# Side-chain changes in an antibody Fv modelled against an Hfq-related protein

The starting design was an antibody Fv of 223 residues, directed at an Hfq-related domain-containing protein from Synechococcales. All structures and outcomes described here are model predictions and have not been checked by experiment.

Target sequence: MGSSPDRRSADLDTSQPGVRQIQAWIRAELPLSLQLSNGSNLSGRPLWIDPCFLAVEPEPGASPVLINRDAIVLLRSLA

Starting design: VH: EVQLVESGGGLVKPGGSLKLSCTASGFPFSESSMSWVRQTPEKRLEWVAFINSDGDRKYYPDTVKGRFTISRDNAENTLYLQMSSLKSEDTAIYYCARIVSGDKSYWGLGTTLTVSS VL: DIQMTQSPSSLSASLGGRVTITCKASQDIKLWLAWYQHKPGKGPRLLIHYADQLVPGIPSRFSGSGSGRDYSFSISNLEPEDVATYYCLQFKNLYSFGAGTKLELK

Numbering is sequential along each chain, and binder residues are marked VH or VL. In the starting model, VL K30, W32 and K92 gathered around target E29, with the latter two also reaching R45. VL L31, Y50 and Q53 lay against a nonpolar patch formed by target P31, L78 and A79. The target loop spanning E59, P60 and G61 sat between the chains, met by VH S33, F50 and S101 and by VL F91 and Y95. Each variant was made from the current lead, initially this design, and compared with it.

## The nonpolar patch and the E59–G61 loop

VL Y50D replaced a CDR-L2 tyrosine that rested against target P31 and L78. Predicted binding was reduced, and the model could not place the Fv with confidence. A negative charge beside these nonpolar side chains would probably be costly to strip of water.

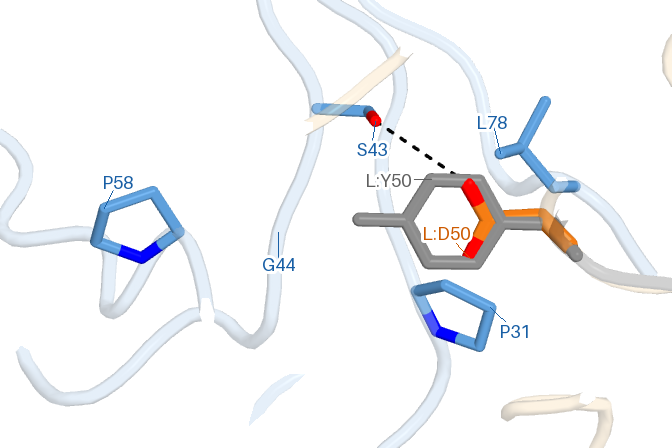
VL Y50D near target P31, S43, G44, P58 and L78, with the old side chain in gray, the new one in orange and target residues in blue. Throughout, dashed lines are the polar contacts of just the one model drawn; the discussion ignores those that don't recur across predictions.

VL F91P changed a CDR-L3 phenylalanine that lay against target P60. This variant was less likely to bind, by the model, and yielded no reliable binding geometry. Proline removes an aromatic face suited to P60 and also constrains the backbone, and either could have been responsible.

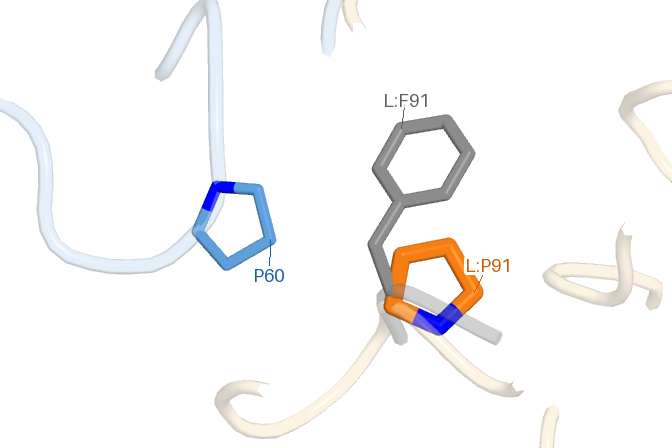
VL F91P beside target P60.

In CDR-H2, VH R57I replaced an arginine that only grazed target G61. The change was predicted to destabilize the complex, whose arrangement became uncertain. So faint a contact does not explain the result, although a short, branched side chain may suit this site less than a long, polar one.

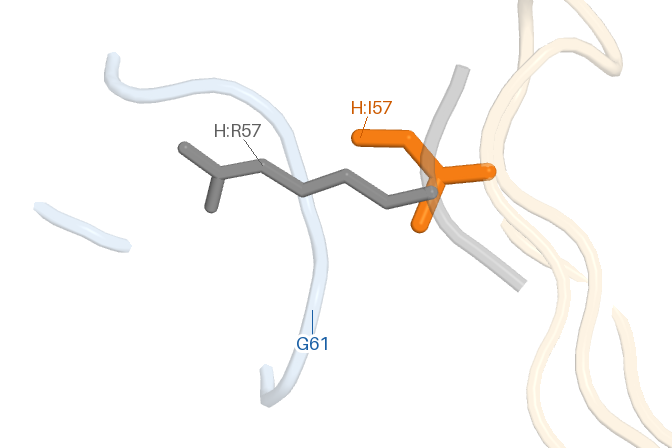
VH R57I beside target G61.

VH V100A shortened a CDR-H3 valine in marginal contact with target E59. Predicted binding was essentially unchanged. Alanine kept the same slight contact, suggesting that the valine's extra bulk contributed little.

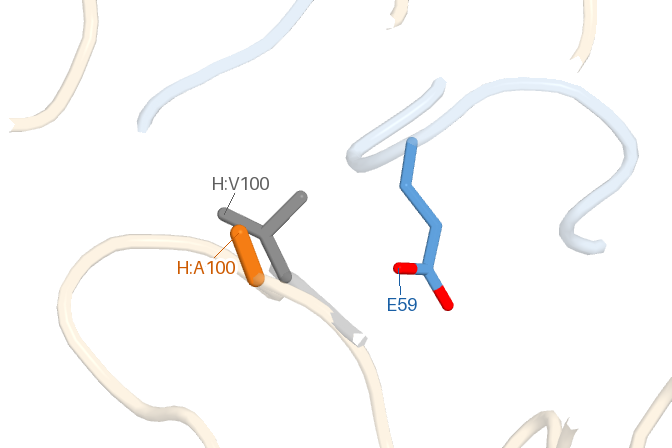
VH V100A beside target E59.

## CDR-L2 and the edge of CDR-L3

VL D52K reversed the charge of a CDR-L2 residue that had no persistent contact with the target. The variant was more likely to bind, by the model, and became the current lead. Lysine made no persistent contact either, so direct interactions do not account for the gain. Longer-range electrostatics or an effect on loop shape may have contributed.

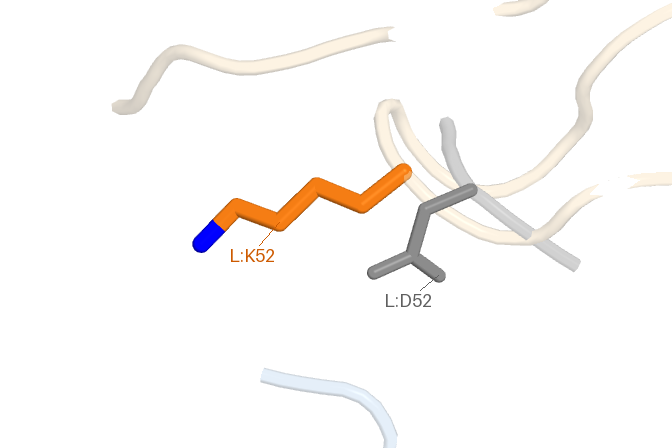
VL D52K, with no target residue close enough to be drawn.

VL L94I exchanged a CDR-L3 leucine that brushed target P60 for its isomer. The model rated binding about the same, and leucine stayed. Isoleucine brushed both P60 and G61, probably too lightly to matter.

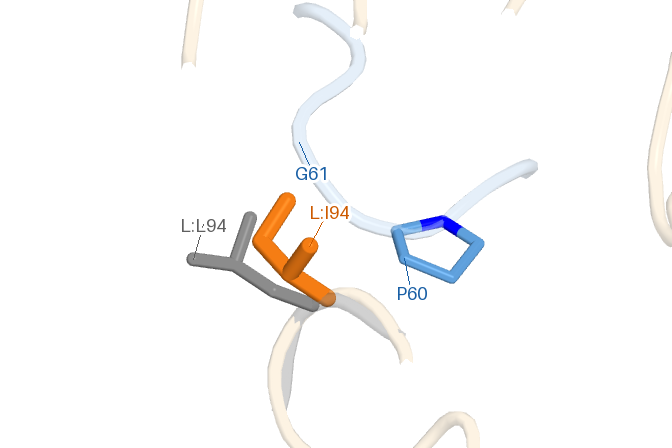
VL L94I beside target P60 and G61.

VL Y50N again replaced the tyrosine on the nonpolar patch, which in the current lead touched target P31, S43 and L78. There was no clear shift in predicted binding, and the change was not kept. Asparagine retained contact only with P31. Because it is close to aspartate in size, the earlier loss more plausibly reflected charge than the missing ring, though the two were tested on different leads.

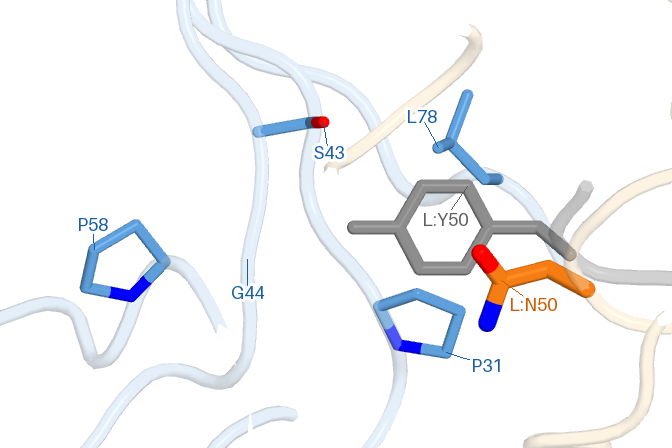
VL Y50N near target P31, S43, G44, P58 and L78.

VL Q53N shortened a glutamine that now only skimmed target L78. Predicted binding held level, leaving the current lead in place. Asparagine also skimmed L78, so amide length seemed unimportant here. A hydrogen bond appeared elsewhere, between VH N52 and target S63, without evident benefit.

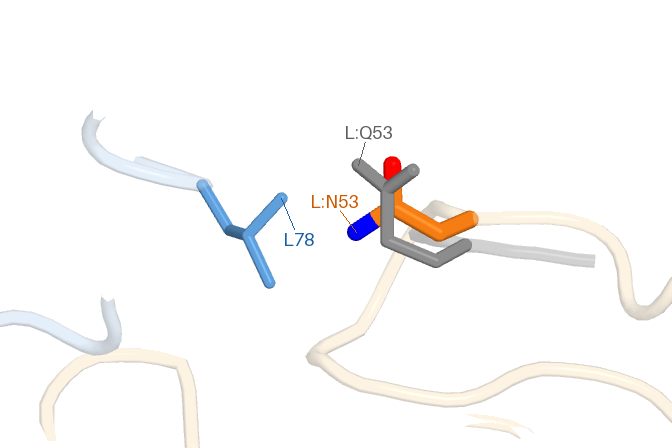
VL Q53N beside target L78.

## Aromatic residues near E59 and P31

VH R98Y replaced a CDR-H3 arginine that formed a salt bridge with target E59 in the current lead. The model predicted a less stable complex and found no dependable placement for the Fv. Tyrosine cannot balance the glutamate's charge, which is a likely cause, although the arginine may also have supported the shape of CDR-H3.

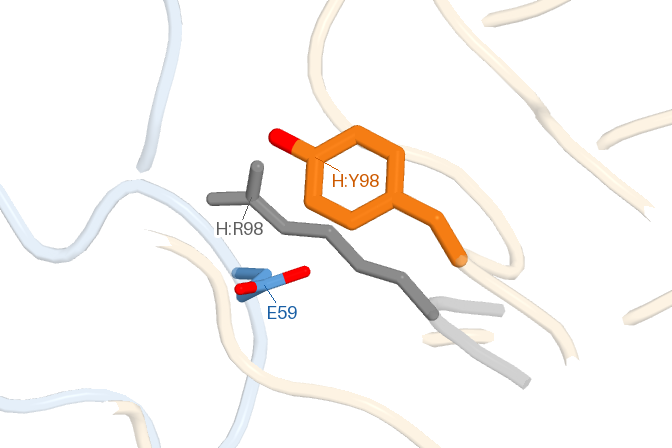
VH R98Y beside target E59.

VH V100F put a large ring in place of the valine at the fringe of target E59. The variant was about as likely to bind, by the model, and was set aside. Phenylalanine remained peripheral, apparently finding no surface to cover, while VL K30 gained contact with target E29 elsewhere.

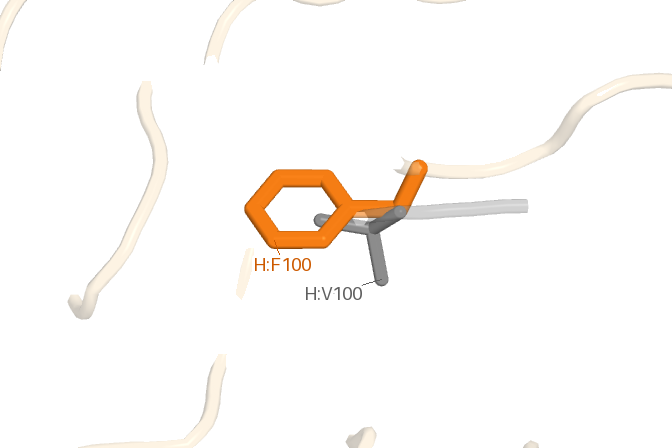
VH V100F, with no target residue close enough to be drawn.

VL Y50H introduced a smaller ring where tyrosine met target P31, S43 and L78. Predicted binding was comparable, so tyrosine remained. Histidine kept P31 and L78 but lost S43. Being mostly uncharged at neutral pH, it fitted the inference that this site accepts varied neutral residues more readily than an acid.

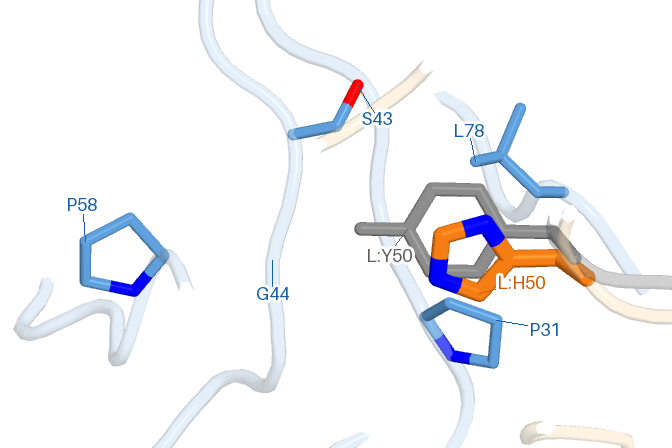
VL Y50H near target P31, S43, G44, P58 and L78.

VH V100Y offered a hydroxyl-bearing ring in place of the valine that grazed target E59. This left predicted binding much as it was and was not carried forward. Tyrosine likewise only grazed E59. The similar results for alanine, phenylalanine and tyrosine suggested that this side chain has little role in recognition.

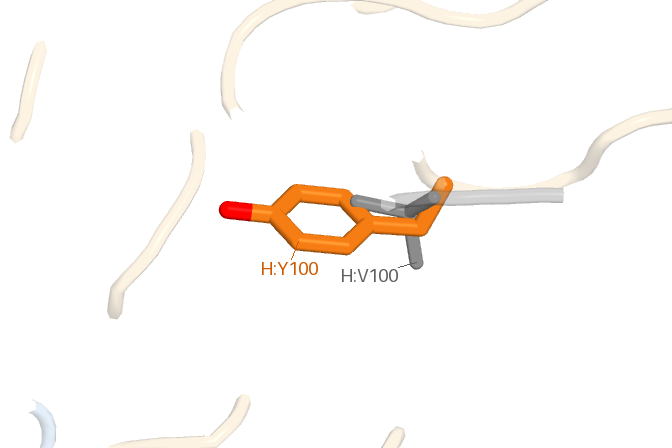
VH V100Y, with no target residue close enough to be drawn.

## CDR-L1 and CDR-L3 at E29, R45 and P60

VL W32Y changed a CDR-L1 tryptophan that hydrogen-bonded to the backbone of target E29 and lay against P31, G44 and R45. Predicted binding was greatly improved, and the variant became the current lead. Tyrosine preserved the hydrogen bond and the contacts with P31 and R45, but not G44. VL K30 gained a hydrogen bond to the backbone of target A28, at the end of a helix, while the backbone of VL K92 lost its bond to R45. The smaller ring may have let CDR-L1 settle more comfortably, but these exchanges do not fully explain so large a gain.

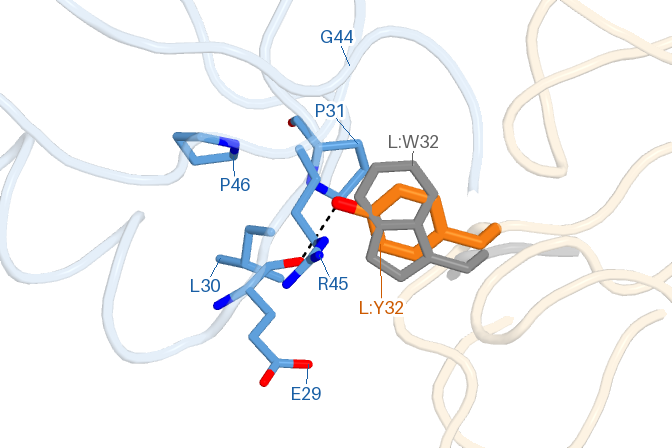
VL W32Y among target E29, L30, P31, G44, R45 and P46.

VL K92Y replaced a CDR-L3 lysine that formed a salt bridge with target E29. The change was predicted to stabilize the complex and was carried forward. Tyrosine hydrogen-bonded to E29, lay against both E29 and R45, and restored the backbone hydrogen bond to R45. VL K30 gave up its bond to A28 and took over the salt bridge with E29, and VH N52 gained a hydrogen bond to target S63. The ring probably added buried surface while the neighbouring lysine kept the glutamate's charge paired.

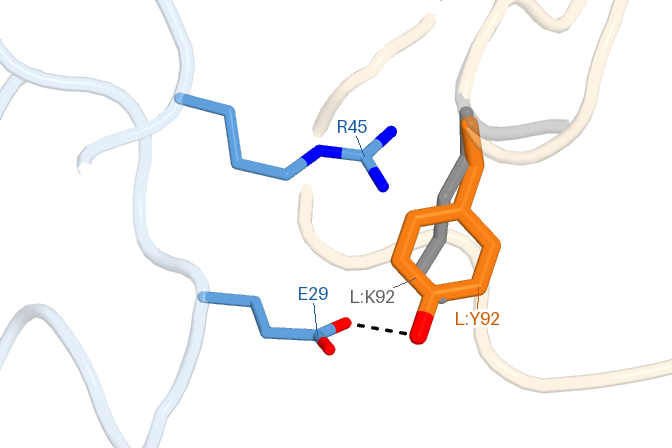
VL K92Y beside target E29 and R45.

VL L94F enlarged the leucine that lightly touched target P60. The model registered no appreciable difference in binding, and leucine was retained. Phenylalanine made fuller contact with P60 and G61, and VL Q53 gained a hydrogen bond to the backbone of target L78, but VL F91 lost its contact with P60. These gains and losses may have cancelled.

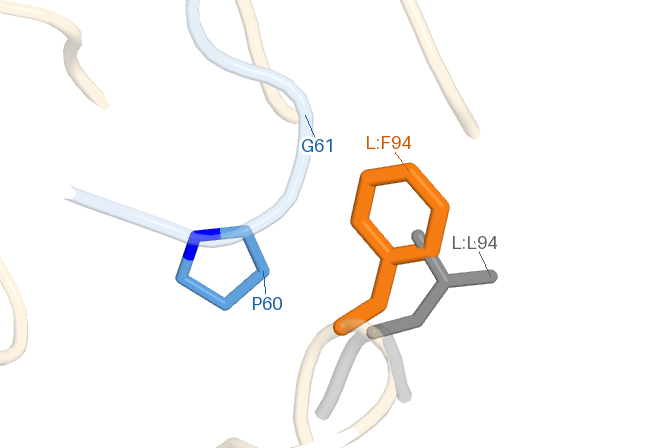
VL L94F beside target P60 and G61.

## The resulting interface

The best design overall carried VL D52K+W32Y+K92Y, with VH unaltered. It was far more likely to bind than the starting design, by the model, and its interface was predicted with confidence.

Final design: VH: EVQLVESGGGLVKPGGSLKLSCTASGFPFSESSMSWVRQTPEKRLEWVAFINSDGDRKYYPDTVKGRFTISRDNAENTLYLQMSSLKSEDTAIYYCARIVSGDKSYWGLGTTLTVSS VL: DIQMTQSPSSLSASLGGRVTITCKASQDIKLYLAWYQHKPGKGPRLLIHYAKQLVPGIPSRFSGSGSGRDYSFSISNLEPEDVATYYCLQFYNLYSFGAGTKLELK

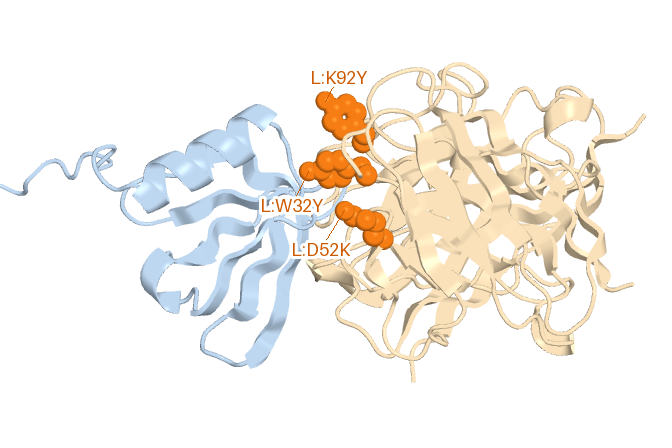
The whole final complex, with the target in pale blue, the binder in pale orange and side chains that differ from the start as orange spheres.

Around target E29 and R45, the predictions favored tyrosines at VL 32 and 92, each combining a flat ring with hydrogen bonding, while VL K30 supplied the countercharge to E29. The nonpolar patch of P31, L78 and A79 was covered by VL L31, Y50 and Q53. VL 50 tolerated tyrosine, histidine or asparagine, and nearby VL 52 did better with lysine than aspartate despite making no steady contact.

At the target loop from E59 to S63, the predictions favored keeping VH R98 paired with E59, VL F91 against P60, and VH R57, which in the final model hydrogen-bonded to the backbone of A62. VL Y95, VH F50 and VH Y59 provided further aromatic cover for P60 and G61, though they were never varied. The changes tried at VH 100, VL 53 and VL 94 made little difference. The predictions argued against an acid at VL 50, proline at VL 91, isoleucine at VH 57 and tyrosine at VH 98.